A proline set within a helix is the most distinctive residue of this site on a bacterial four-helix bundle protein. Around it lie glutamates, arginines and nonpolar patches.

Target: MGQPSFETLEVYRLADALAGDVWNLVMRWPLFARDTIGKQLVRAADSIGANLAEGYGRGSYADNKRFTHIARGSLNETLCWLKRGLERKLIAPEDSDRLKRITDELGPRLNGYLNYINRQLAAQATRGERPKA

Starting nanobody: QVQLQESGGGLVQAGGSLRLSCKASGISVSFLSTTWYRQAPGKERELVALILTNGFTLTVDSVKGRFTISRDNVQNTVYLEMNNLKPEDTAVYYCNAWSTRTLEEYWGQGTQVTVSS

In silico complex, binder last:
């Protein structure tokens, strides 16, 4: 009874798409912006998917919850740096629109994923057994 | 009560086309982030395409250019349009949706797609 790859997770796919868009955006920035807020933005965006993948791979819902919270924090940091990029006129409107479509839904989807994890933890405590995948 | 019902599967020859439907009841598809998954015999389930409530779409590389996901709010249905089908596309296709209103996840029962060479 195997567990599907983390790549089947919708929330991971959204995080990965966001990270890719952030990378492509930052690579077009002047060197000073890239070396300052660009580095921070890329690191924060990449951390979302990385933490989801790590939490998924830990084999317990308790660990998955912890890493998914870290991923949500990384999304908030990504939003902070995106706001800075917008204020400094580093983000074209079409890039901003595409990024916003992903980020507007990724936060609620991470919360939904956390709700799923919490339900699995509650079910384990009630039944005293591991839930099946 | 929210339900998802897939339809449109079947047997088709390689190079052919099919359009899968995922019809929602009990909620408007405008509140759903919808994902098509597929699972071939003996293989892991894999994500194929998704559409967010705001219209953003994503399609995996293996079907990019051949499959298109779309939403029709009037018919309350999400479609997966599959063109230039290949034998490796043979699988059971599942509609999955997540509501931005309820934060609940829903699954359809699946529809079989068989592509003969």
């Amino acid at each position: 009874m195997g567990q599907p790859s983390f790549e089947t997770l919708e929330v991971y796919r959204l995080a990965d798409a966001l990270a890719g868009d952030v990378w492509n955006l930052v690579m077009r920035w002047p060197l000073f912006a890239r070396d300052t807020i660009g580095k921070q933005l890329v690191r924060a965006a990449d951390s979302i998917g990385a933490n989801l993948a790590e939490g998924y791979g830990r084999g317990s819902y308790a660990d998955n919850k912890r890493f998914t919270h870290i991923a949500r924090g990384s999304l908030n940091e990504t939003l902070c740096w995106l706001k800075r990029g917008l204020e400094r006129k580093l983000i074209a409107p079409e890039d901003s629109d595409r990024l916003k479509r992903i980020t507007d839904e990724l936060g609620p989807r991470l919360n939904g994923y956390l709700n799923y994890i919490n339900r699995q933890l509650a079910a384990q405590a009630t039944r005293g057994e591991r839930p099946k995948a | 009560q929210v339900q998802l019902q897939e339809s449109g599967g079947g047997l088709v020859q390689a190079g052919g086309s099919l359009r899968l439907s995922c019809k929602a009841s009990g909620i408007s598809v405008s509140f759903l982030s919808t994902t098509w998954y597929r699972q071939a015999p003996g293989k892991e389930r894999e994500l194929v395409a998704l559409i967010l409530t705001n219209g953003f779409t994503l399609t995996v590389d293996s079907v990019k250019g051949r499959f298109t996901i779309s939403r029709d709010n009037v018919q309350n249905t999400v479609y997966l349009e599959m063109n230039n089908l290949k034998p490796e596309d043979t699988a059971v296709y599942y509609c999955n949706a997540w509501s931005t209103r309820t934060l609940e996840e829903y699954w359809g029962q699946g529809t079989q797609v068989t592509v003969s060479s």

Every structure here, like every gain or loss, is computed rather than measured. Numbering is sequential along each chain, not by an antibody scheme, and residues are the binder's unless marked as the target's. The baseline is the best design so far, initially the starting nanobody.

## Mutant 1

Problem: Should T35N be avoided?

Solution: Yes, predicted binding drops. T35 in CDR1 grazes target E10, and the mutant has no reliable pose. Asparagine may fit worse than the compact threonine.

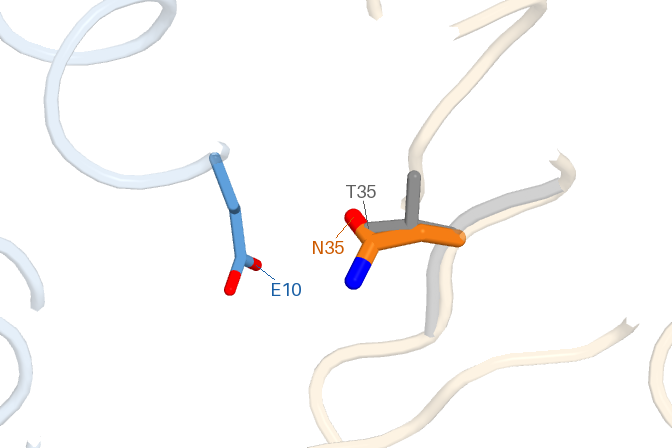
T35N overlaid on the baseline pose near target E10, with the old side chain gray, the new orange and the target blue. These views use one predicted model apiece and draw its polar contacts as dashes; the description keeps to bonds found in a majority of the models.

## Mutant 2

Problem: What happens to binding with S33R/T53E/L103F?

Solution: It likely falls steeply, and no dependable pose emerges. In the baseline, S33 brushes target E10 and E105, T53 hydrogen-bonds to target E105, and L103 rests on target G112. Placing glutamate beside glutamate could cause repulsion, but no mutation is isolated.

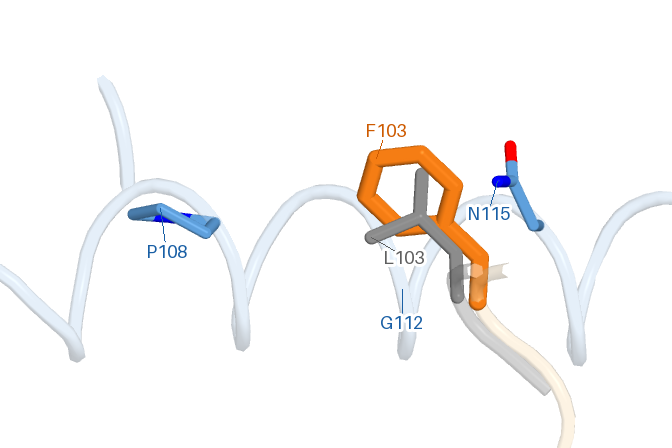
L103F overlaid on the baseline pose near target P108, G112 and N115.

## Mutant 3

Problem: Does T100V improve binding?

Solution: No, it is a predicted regression, with uncertain docking. T100 in CDR3 lightly touches target E105. Valine keeps the shape but lacks the hydroxyl, which may suit this polar neighborhood.

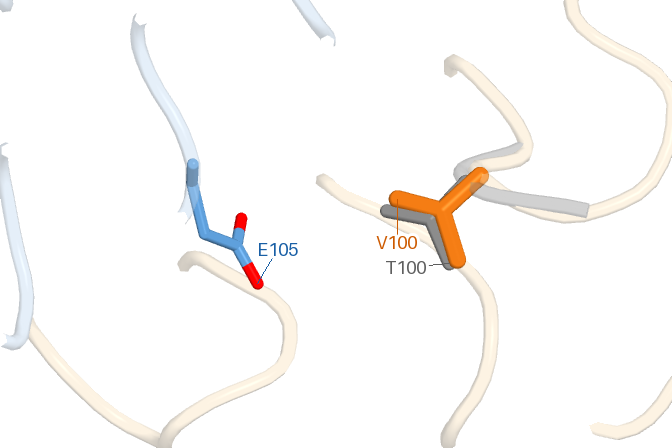
T100V overlaid on the baseline pose near target E105.

## Mutant 4

Problem: Is F56H/W98F/R101L harmful or helpful?

Solution: Very harmful, as modelled, leaving no trustworthy pose. Beforehand, F56 lies against target R101 and I102, W98 covers target G112, and the binder's R101 has no lasting contact. Histidine may be too polar at 56, though the effects cannot be separated.

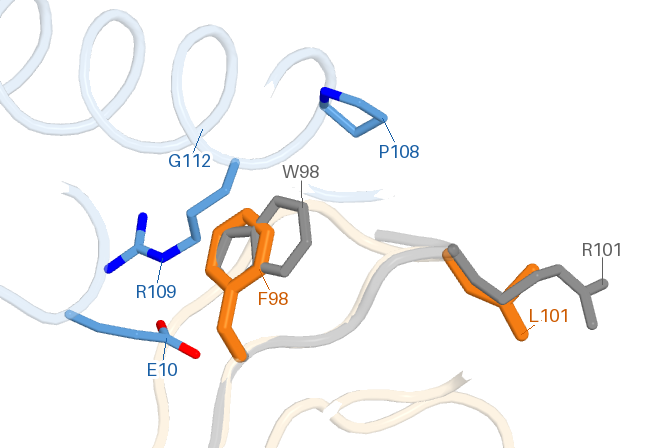
W98F and R101L overlaid on the baseline pose near target E10, P108, R109 and G112.

## Mutant 5

Problem: Does the G55D mutant bind more tightly than the baseline?

Solution: Yes, it is predicted to. G55 in CDR2 skims target R101, while aspartate makes no persistent contact, so the contacts do not explain the gain. G55D joins the baseline.

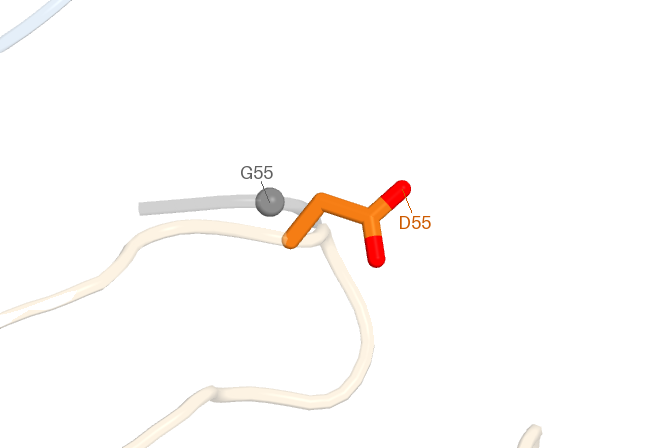
G55D, with no target residue close enough to draw.

## Mutant 6

Problem: Should W98F be avoided?

Solution: No, it boosts predicted binding. Tryptophan in CDR3 lies on target R109 and G112. Phenylalanine keeps both and adds target P108, although S33 loses a hydrogen bond to target E10. The smaller ring seems to seat better against this helix, which shifts suspicion in mutant 4 toward the other mutations. W98F is carried forward.

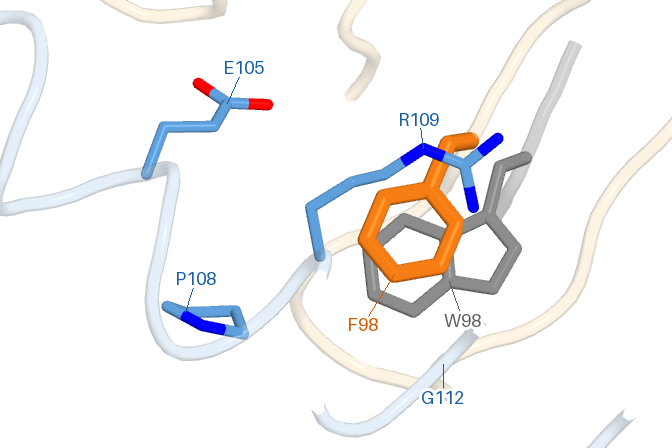
W98F beside target E105, P108, R109 and G112.

## Mutant 7

Problem: What happens to binding with L52F/N54T/F56A?

Solution: It likely plunges, with no credible pose. In the baseline's CDR2, L52 meets target L14 and E105, N54 hydrogen-bonds to the backbone of target R101, and F56 covers target I102. Crowding at 52 or a cavity at 56 could contribute.

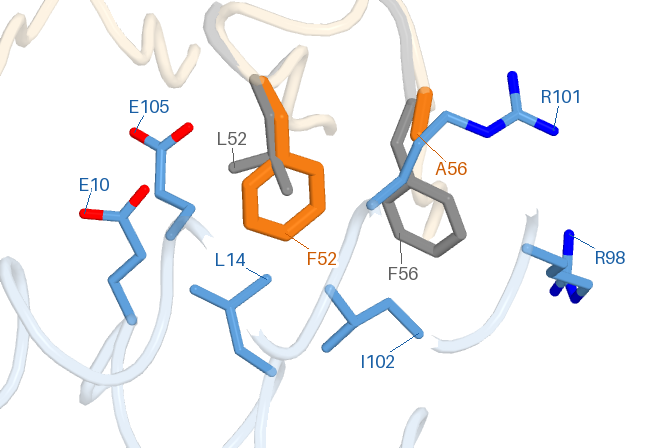
L52F and F56A overlaid on the baseline pose near target L14, R101, I102 and E105.

## Mutant 8

Problem: Does S28L/N54S/E105D improve binding?

Solution: Yes, it is a predicted improvement. Position 28 has no stable contact either way. Serine at 54 preserves asparagine's packing on target R101 and the hydrogen bond to its backbone. Shortening the binder's E105 removes a salt bridge to target R109. These contacts neither explain the gain nor single out a mutation. All three enter the baseline.

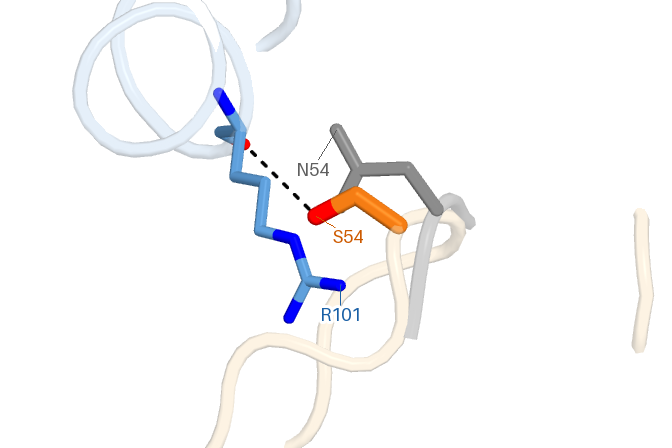
N54S beside target R101.

## Mutant 9

Problem: Is L52V harmful or helpful?

Solution: Severely harmful by prediction, and the pose becomes uncertain. Leucine nestles against target L14 and E105. Valine is also nonpolar, but shorter and branched nearer the backbone, so it probably cannot fill that space.

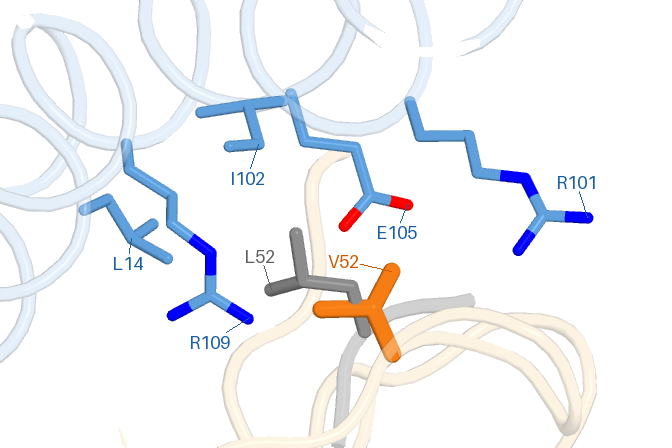
L52V overlaid on the baseline pose near target L14, I102 and E105.

## Mutant 10

Problem: Does the S54D mutant bind more tightly than the baseline?

Solution: No, computed binding is much weaker. Aspartate still leans on target R101 and forms a salt bridge with it, but gives up the hydrogen bond to its backbone. T53 loses its packing and backbone hydrogen bond with target E105. New contacts, from S33 to target E105 and Y37 to target E10, evidently do not compensate. Serine and asparagine can donate a hydrogen bond where aspartate cannot, which may help hold CDR2 in place.

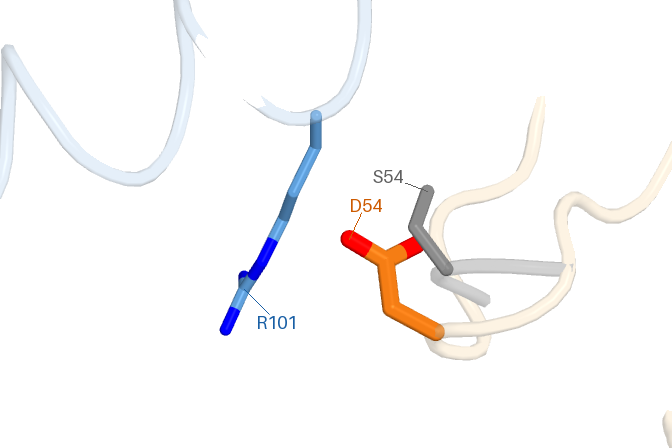
S54D beside target R101.

## Mutant 11

Problem: Should T35A/L50I/L103V be avoided?

Solution: Yes, predicted binding drops sharply, without a reliable pose. In the baseline, T35 hydrogen-bonds to target E10, L50 touches target L14, and L103 sits on target P108. Alanine cannot make that bond, and the reshaped nonpolar side chains may fit poorly; their shares are unknown.

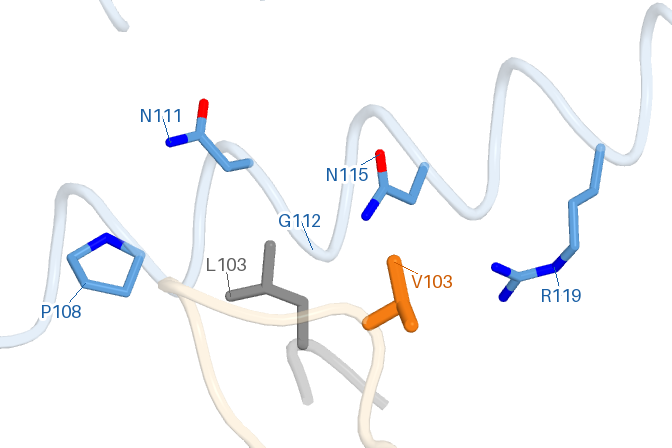
L103V overlaid on the baseline pose near target P108, G112 and N115.

## Mutant 12

Problem: What happens to binding with F98W?

Solution: It likely goes far down. Like phenylalanine, tryptophan contacts target P108 and R109, but it trades target G112 for target E105. T100 and L103 slip off target P108, and T53 stops packing against target E105. The larger ring appears to displace its neighbors, consistent with mutant 6.

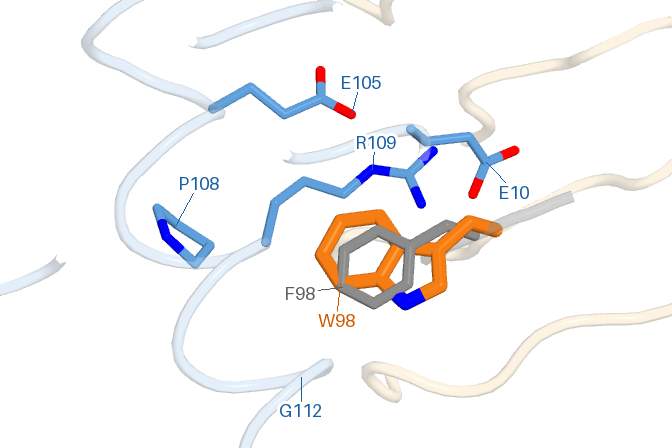
F98W among target E10, E105, P108, R109 and G112.

## Mutant 13

Problem: Does L58E improve binding?

Solution: No, it is a large predicted regression, with no convincing pose. L58 in CDR2 lies along target R13. Glutamate might seem a natural partner, but arginine also has a hydrocarbon stalk, and covering it may matter more than pairing charges.

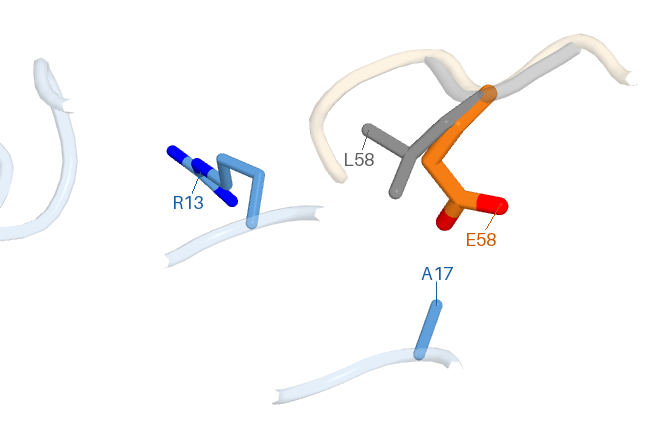
L58E overlaid on the baseline pose near target R13 and A17.

## Mutant 14

Problem: Is S54Y/F56M/L103P harmful or helpful?

Solution: Strongly harmful in the model, with docking unresolved. Beforehand, S54 bonds to the backbone of target R101, F56 spans target L14, A17 and I102, and L103 meets target P108. Tyrosine's bulk, the lost ring at 56 or proline's backbone constraint could each be responsible.

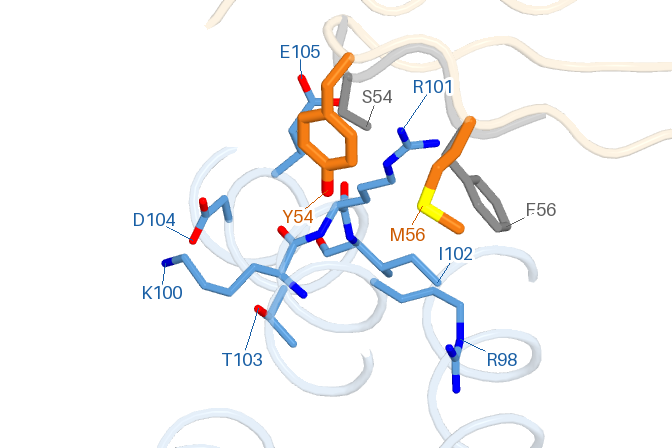
F56M and S54Y overlaid on the baseline pose near target R101, I102 and E105.

## Mutant 15

Problem: Does the L52R/S54H/F98K mutant bind more tightly than the baseline?

Solution: No, binding is expected to be far weaker, and no firm pose is found. L52 on target L14 and F98 on target P108, R109 and G112 both become positively charged, while S54 beside target R101 grows bulkier. Burying charge is a plausible cost, though not isolated here.

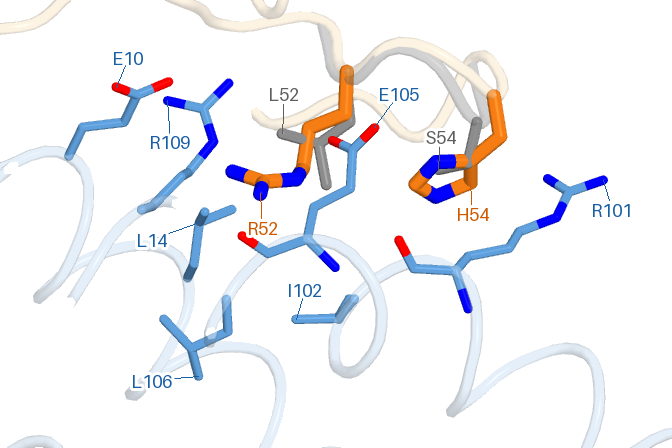
L52R and S54H overlaid on the baseline pose near target L14, R101, E105 and R109.

## Mutant 16

Problem: Should T53A/L58E/E104D be avoided?

Solution: Yes, predicted binding falls heavily and the pose is unreliable. Alanine removes the T53 hydroxyl that bonds to target E105, and aspartate shortens E104, which pairs with target R119. L58E, at target R13, is very damaging alone, so little can be concluded about the others.

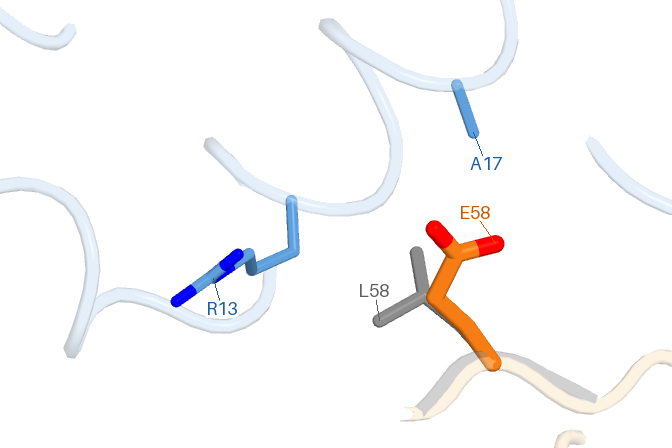
L58E overlaid on the baseline pose near target R13 and A17.

## Mutant 17

Problem: What happens to binding with L103A?

Solution: It likely declines greatly. Leucine in CDR3 presses on target P108, whereas alanine only brushes target G112 and N115. A methyl group seems too small to cover the proline ring.

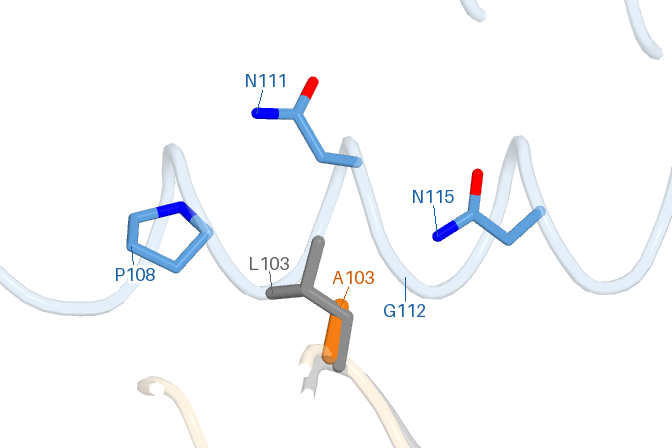
L103A near target P108, N111, G112 and N115.

## Mutant 18

Problem: Does S33D/F56H/L58V improve binding?

Solution: No, it is a major predicted regression, lacking a dependable pose. S33 borders target E10 and E105, where aspartate could be repelled. Histidine and valine may also weaken the packing of F56 on target L14, A17 and I102 and of L58 on target R13. Blame cannot be apportioned.

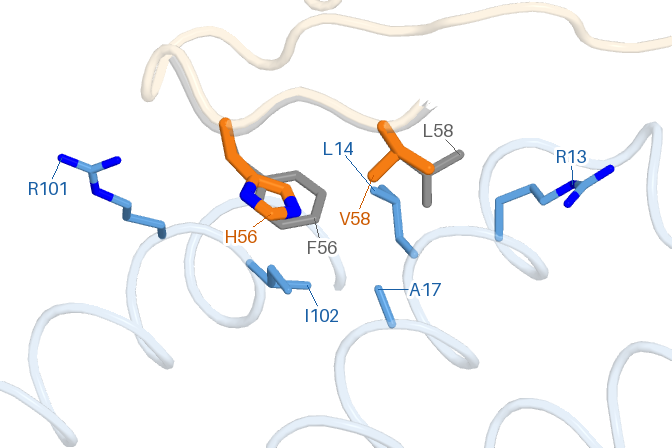
F56H and L58V overlaid on the baseline pose near target R13, L14, A17 and I102.

## What the target wants

The best design is mutant 8, carrying S28L/N54S/G55D/W98F/E105D. It is predicted to bind far better than the start, with a confidently modelled interface.

Final nanobody: QVQLQESGGGLVQAGGSLRLSCKASGILVSFLSTTWYRQAPGKERELVALILTSDFTLTVDSVKGRFTISRDNVQNTVYLEMNNLKPEDTAVYYCNAFSTRTLEDYWGQGTQVTVSS

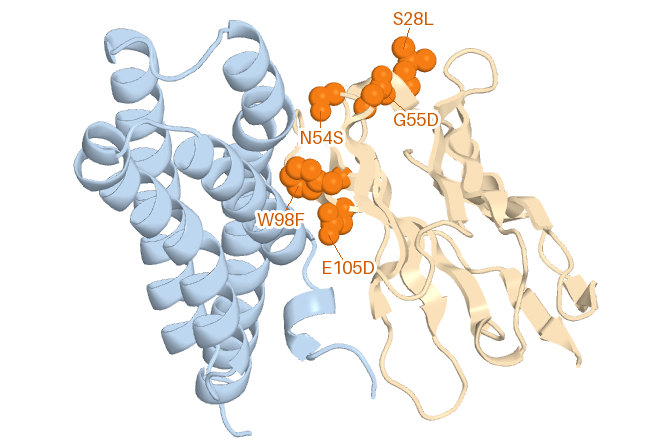
The final complex, target pale blue and binder pale orange, with side chains that differ from the start as orange spheres.

The predictions favor well-fitted nonpolar side chains in two areas. In CDR2, L50, L52 and F56 gather around target L14, while L58 covers target R13. In CDR3, F98, T100 and L103 surround target P108, with phenylalanine preferred to tryptophan. Single mutations support positions 52, 58, 98, 100 and 103; L50 and F56 are changed only in combinations.

The favored polar contacts are T35 with target E10, T53 with target E105, a small neutral donor at 54 with the backbone of target R101, and E104 with target R119, though 53 and 104 are never tested alone. Framework residues Y37, R45 and L47 hold target T8 in the model and go unmutated.

The predictions argue against shrinking L52 or L103, enlarging F98, putting asparagine at 35 or valine at 100, and placing acids at 54 or 58 merely because a target arginine is near.